Engineer: The target is a pyridoxamine 5'-phosphate oxidase family protein from Aeromicrobium: MSQTGPTVLDHDEALALLGAGVVGRIAFVDHDGTLQLVPVNYRELDGDVFWLTAAGGILARSADADQVAFQVDHHDDTFQSGWSILLRGRAEVVHDEGLAATLADRGLRPWAPGERTTLVRLRAAAMTGRRVRLAPA

The starting nanobody, numbered sequentially along its chain, is: QVQLQESGGGLVQPGGSLRLSCAASGSSIIHYVLGWYRQAPGKQREPVAISLAKSLTDYAEPVKGRFTISRDNAQNKVYLQMNSLKPEDTAVYYCWLERLRDGYISWGQGTQVTVSS

Here is the predicted structure of the unmutated complex.
């Protein structure tokens, strides 16, 4: 029973992997029609994804987009296997100071100390997780 | 820090089976990469099996089809079921975990598996 192609992960496994990830990518269509694809340090909480951004920057504008995609993956070089998680939904600026403090305790902090930042949440409407393997040569 | 303790090693005849257990304490394992490595006398430590998620596992070629890694996130344990054991499987087996966010790694102290007539 060799597994040589992508396999869709169940929800709980995909959620656990989303919580294990480090850097993801945010994609959206900006106000001027530009397709943006920007790497981001993120944290997962209760199925939603959070990131920090400079106020008024590219990632802050994701809160104005009709739809946002987020992707994260990992590849293990020793076993040449990995996974990928894709989320789609809407982003919003978070004003809840308690939630911001919770995420900071989990390691979501400004890159530079004292930097002014905005917290953005992706409210995931859909999540897909897939396994990835390299086929033998 | 996460502490790992292996158990279940021992002496077994060729063709026999053993189940190794690894208990984790200090943190939940749900977000960790988990695995088993082994080291035979005079050899380098080598990978045996990896669990990226409950159903996302892989194996080194010498053990494929004979060994099965599994995890129990609720009980904070990882297992290695070893079937059809051969003398070349004789080694100290180590449980291992990694947190991807910062690269933190922890190793167990190891459990001896000896396959001999």

Analyst: Every structure and outcome here is a computer prediction, not a measurement.

Engineer: The first trial is A to R at position 53 in CDR2, where alanine rests against the target's L17. Does that strengthen or weaken the predicted complex?

Analyst: It weakens it greatly, leaving no reliable pose. Arginine is probably too large to fit beside that target helix.

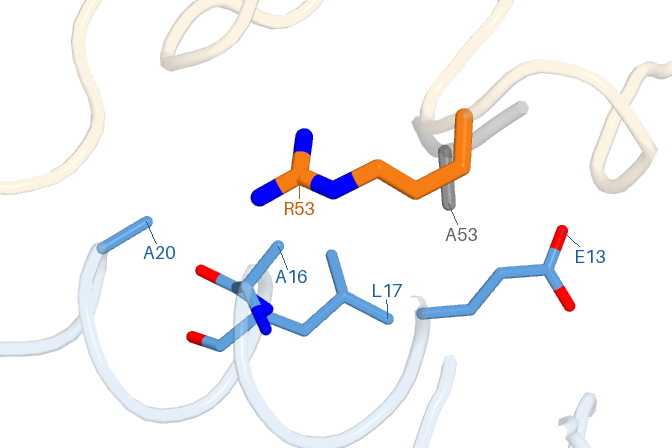
A to R at position 53 near the target's E13, A16 and L17, with the old side chain gray, the new orange and target residues blue. Only one of the repeated predictions is pictured each time, with dashes for its possible hydrogen bonds; some don't hold up in repeat predictions, and the text doesn't count them.

Engineer: Take L to T at position 52, L to M at 56 and R to Y at 101. The original residues touch the target's G82 and W83, W83 and R131, and V22 and R43, respectively. Does modelled binding improve or worsen?

Analyst: It worsens sharply, and the binder cannot be placed with confidence. No single substitution can be blamed.

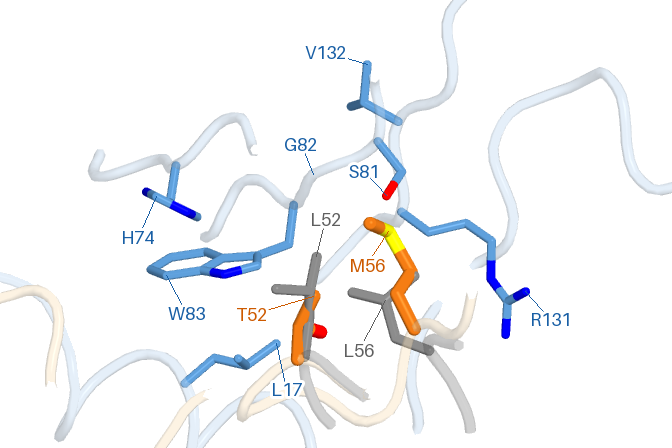
L to T at 52 and L to M at 56, overlaid on the earlier pose near the target's W83 and R131.

Engineer: The binder's I50, in CDR2, lies against the target's D76 and F79. Does I to Y at position 50 make a better binder in the prediction?

Analyst: No, a far worse one, without a dependable pose. The space that takes isoleucine may not accommodate a broad aromatic ring.

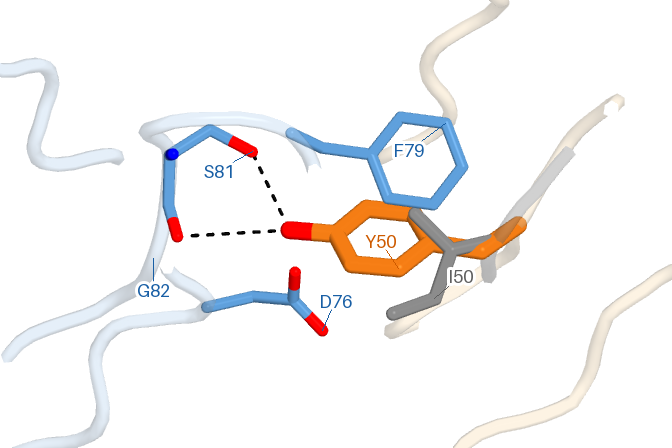
I to Y at 50, near the target's D76 and F79.

Engineer: Consider K to R at position 54, L to E at 56 and L to F at 100. K54 touches the target's E13 and bonds to it through its backbone, L56 meets W83 and R131, and L100 meets H74. Is predicted binding lower or higher?

Analyst: Much lower, with no trustworthy pose. Putting a charge against the target's tryptophan could be costly, but the effects cannot be separated.

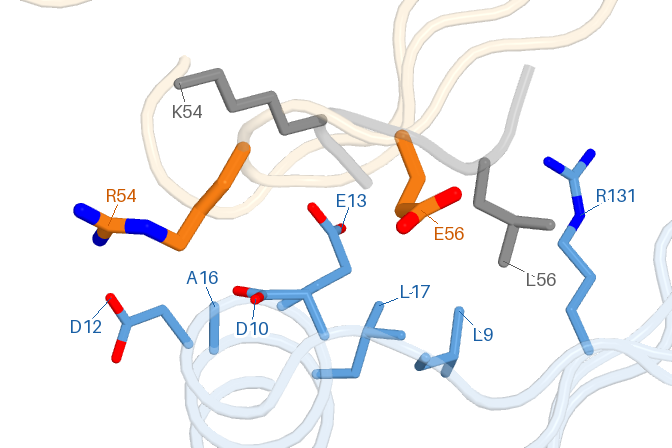
K to R at 54 and L to E at 56, near the target's L9, E13 and R131.

Engineer: Next come I to R at position 50, D to L at 58 and L to N at 100. Besides the I50 and L100 contacts, these involve D58, which touches the target's F79 and forms a salt bridge with R133. Is computed binding lost?

Analyst: Yes, it declines steeply, and the placement becomes uncertain. Leucine cannot form that bridge, and the other sites turn polar, so any of these could contribute.

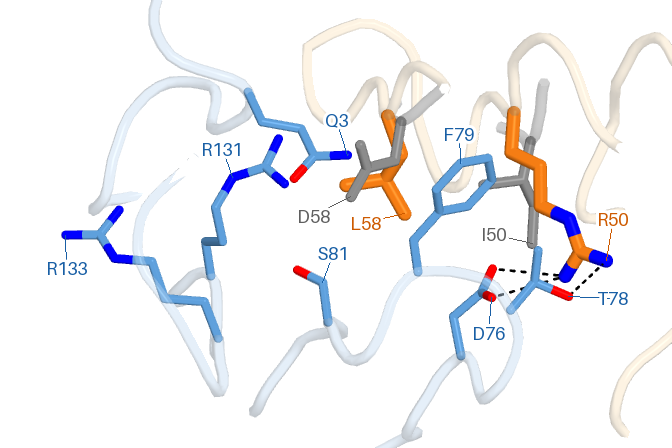
I to R at 50 and D to L at 58, near the target's D76, F79 and R133.

Engineer: In CDR3, R101 touches the target's V22 and sits close to the like charge of R43. Could R to Y at position 101 alone boost predicted binding?

Analyst: No, it likely reduces it. Tyrosine keeps the R43 contact but loses V22, so removing the repulsion is apparently not enough. The starting design remains the current lead.

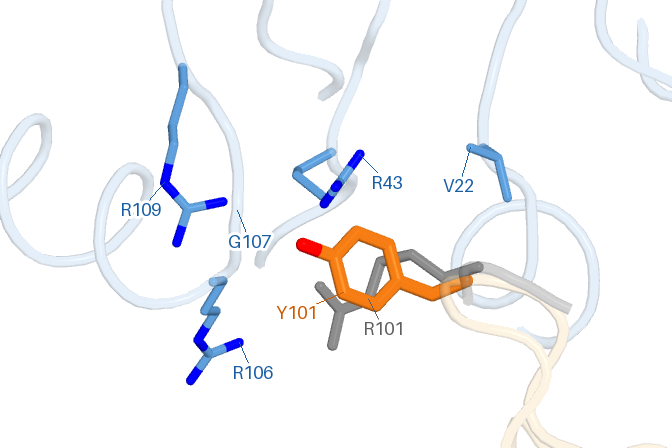
R to Y at 101, near the target's V22 and R43.

Engineer: What about L to Q at position 52, L to I at 56 and R to H at 101? The old residues meet the target's G82, W83, R131, V22 and R43. Is the modelled complex stronger or weaker?

Analyst: Stronger, and this becomes the current lead. Q52 hydrogen-bonds to the target's S81 and W83 while still lying against W83. I56 keeps its predecessor's contacts and adds the target's L9. H101 retains V22 and R43 and bonds to the target's G21 backbone, probably with less repulsion. The binder's D58 also gains a salt bridge to R131. The credit belongs to the set.

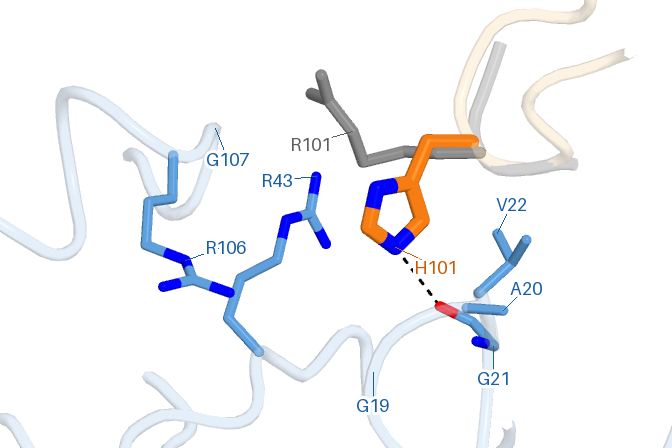
R to H at 101, near the target's G21, V22 and R43.

Engineer: Given those histidine contacts, does H to E at position 101 improve or worsen predicted binding?

Analyst: It worsens it. Glutamate keeps the target's V22 and forms a salt bridge with R43, but the G21 bond disappears, as does the bond from the binder's Q52 to W83. Histidine's fit seems to outweigh charge pairing.

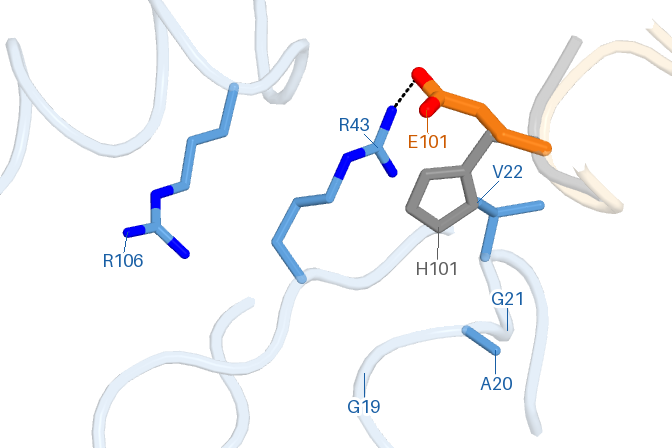
H to E at 101, near the target's G21, V22 and R43.

Engineer: In the current lead, A53 touches the target's E13 and L17. Does A to G at position 53 give a better modelled binder?

Analyst: Yes, and it becomes the current lead. Glycine only grazes those residues, but the binder's I56 gains a backbone hydrogen bond to E13. Removing the methyl group may let the loop settle against the helix, consistent with arginine's poor showing.

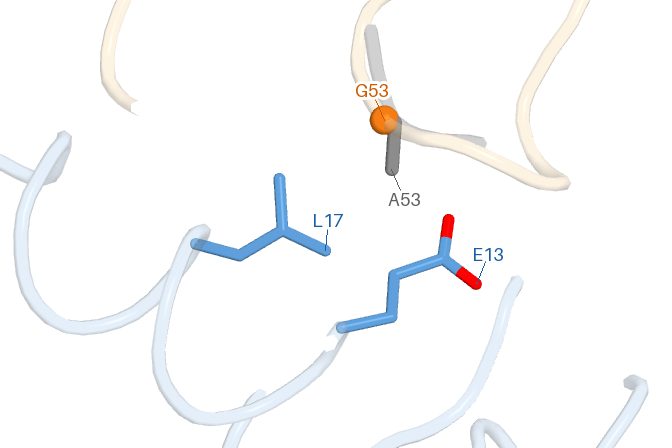
A to G at 53, near the target's E13 and L17.

Engineer: Q52 bonds to the target's S81 backbone and W83, and rests on that ring. Is expected binding lower or higher after Q to E at position 52?

Analyst: Far lower, with no convincing pose. Glutamate has nearly the same shape, so the likely cause is its lack of a hydrogen-bond donor, or its charge near the target's D76.

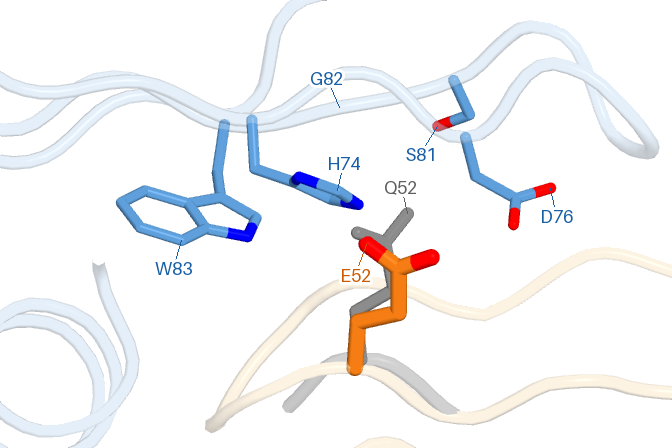
Q to E at 52, overlaid on the earlier pose near the target's D76, S81 and W83.

Engineer: T57, in CDR2, makes a backbone hydrogen bond to the target's R131. Is predicted binding lost with T to W at position 57?

Analyst: Yes, it declines. Tryptophan finds no lasting contact. The binder's Q52 gains a bond to the target's S81, but D58 loses its bond there and I56 its bond to E13. The bulky ring may disturb the neighboring backbone.

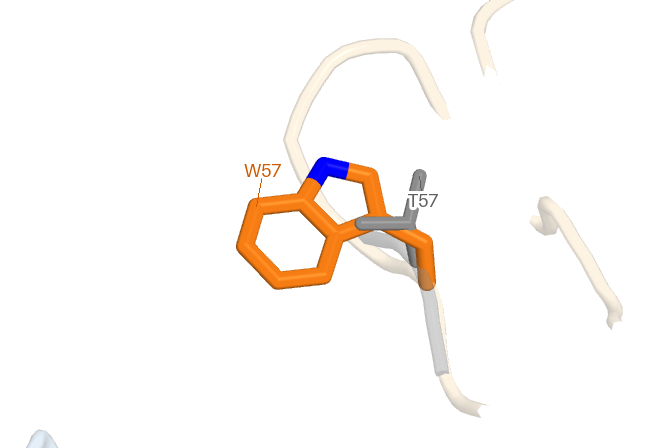
T to W at 57, with no target residue close enough to draw.

Engineer: Take G to L at position 53, S to R at 55 and T to D at 57. G53 skims the target's E13 and L17, S55 bonds to E13 through backbone and side chain, and T57 bonds to R131. Could these boost computed binding?

Analyst: No, they reduce it severely, leaving no reliable pose. Crowding at the helix is plausible, though no substitution is isolated.

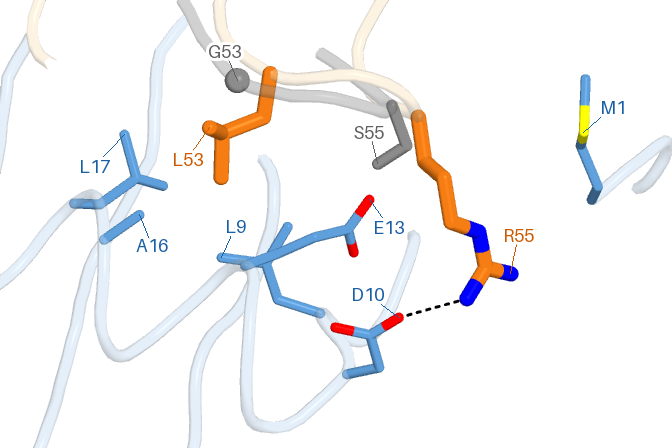
G to L at 53 and S to R at 55, near the target's E13 and L17.

Engineer: In CDR1, I30 touches the target's A16. Does I to F at position 30 strengthen or weaken the predicted complex?

Analyst: It weakens it. Phenylalanine still meets only A16, while the binder's I50 loses the target's D76. The larger ring may shift the binder, but the contacts explain little.

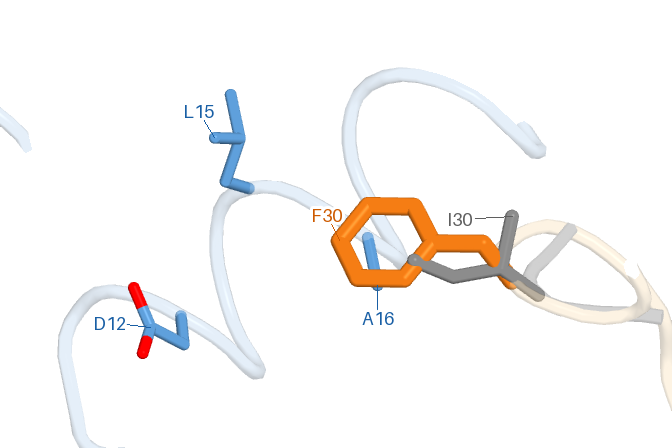
I to F at 30, near the target's D12, L15 and A16.

Engineer: Now I to M at position 50, T to L at 57 and L to V at 100. The old residues contact the target's D76 and F79, R131, and H74, respectively. Does modelled binding improve or worsen?

Analyst: It worsens greatly. M50 keeps its partners and V100 adds the target's A20, but L57 gives up R131 and merely brushes the target's T4. The binder's H31 also loses its packing and bond to A16, and I56 its bond to E13. Together, the substitutions seem to loosen the hold on the helix.

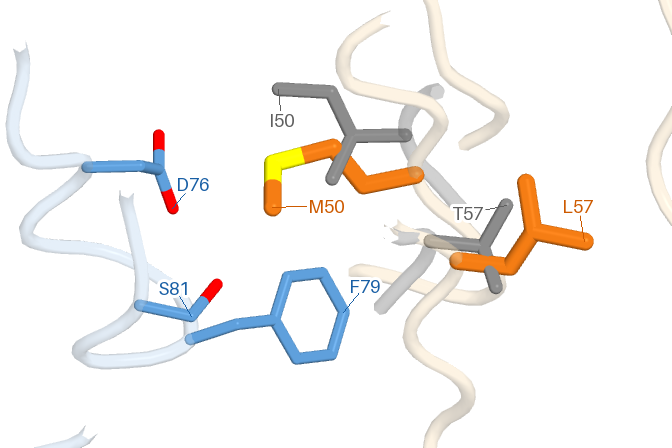
I to M at 50 and T to L at 57, with the target's D76, F79 and S81.

Engineer: E98, in CDR3, has no persistent contact with the target. Does E to K at position 98 make a better predicted binder?

Analyst: Yes, and it becomes the current lead. Lysine makes no persistent contact either, so the contacts don't explain the gain. Longer-range electrostatics or loop shape might.

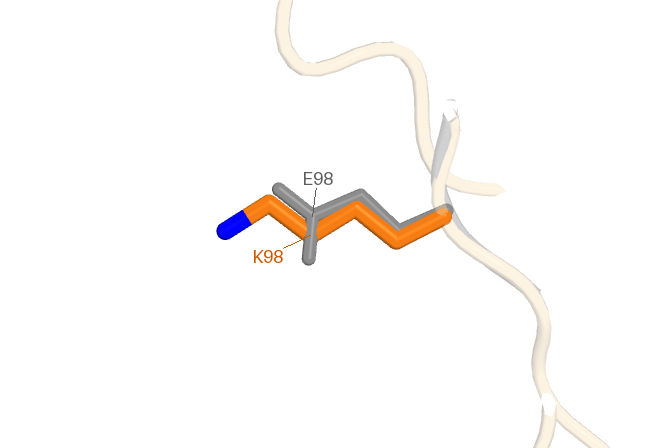
E to K at 98, with no target residue close enough to draw.

Engineer: I105, also in CDR3, likewise lacks a steady target contact. Is computed binding lower or higher after I to E at position 105?

Analyst: Essentially the same, and it isn't kept. Glutamate doesn't engage the target either, which may explain the tolerance, although the binder's I50 loses its packing on D76 and I56 on R131.

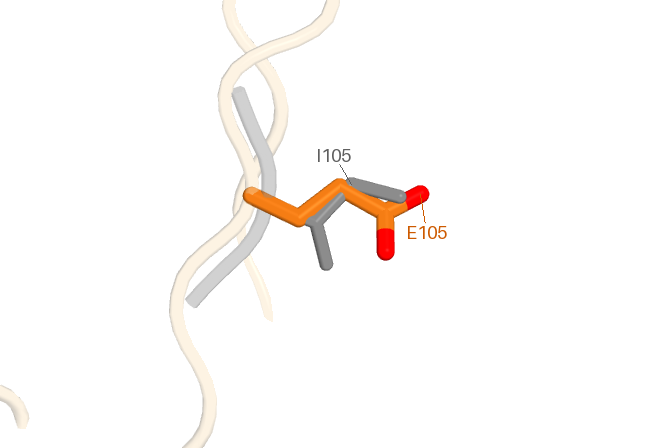
I to E at 105, with no target residue close enough to draw.

Engineer: Is predicted binding lost with I to L at position 30, where isoleucine touches the target's A16?

Analyst: No, it's about preserved, and the current lead stays. Leucine also meets A16, though the binder's I56 loses its packing on R131. Similar aliphatic side chains seem interchangeable here.

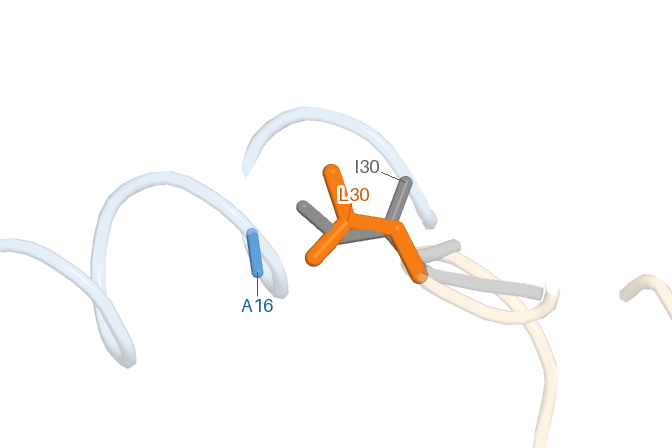
I to L at 30, near the target's A16.

Engineer: Which design is best overall?

Analyst: The one carrying Q52, G53, I56, K98 and H101. It has a confidently modelled interface and is predicted to bind far better than the start: QVQLQESGGGLVQPGGSLRLSCAASGSSIIHYVLGWYRQAPGKQREPVAISQGKSITDYAEPVKGRFTISRDNAQNKVYLQMNSLKPEDTAVYYCWLKRLHDGYISWGQGTQVTVSS

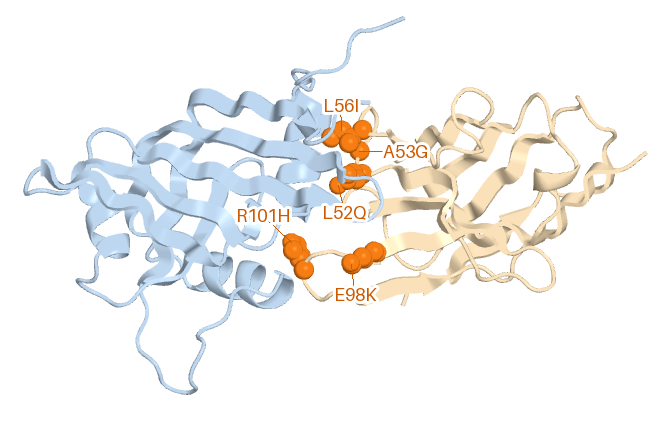
The final complex, with the target pale blue, the binder pale orange and side chains that differ from the start as orange spheres.

Engineer: What does this target want from a binder?

Analyst: The predictions favor an interface carried mainly by CDR2. Against the target's E13 and L17 helix, they favor glycine at 53, S55, and backbone bonds from positions 54 to 56. Around the target's S81 and W83, they favor a neutral amide at 52, with I56 covering L9 and W83. T57 and acidic D58 hold the target's R131, with D58 also pairing with R133, while I50 and framework P47 cover F79.

Elsewhere, they favor isoleucine or leucine at 30 and H31 against the target's A16, L100 against H74, and histidine at 101 beside G21, V22 and R43. Lysine at 98 is favored for unclear reasons. They argue against bulk at 53, aromatic rings at 30, 50 and 57, glutamate at 52, and tyrosine or glutamate at 101, even though the latter forms a salt bridge.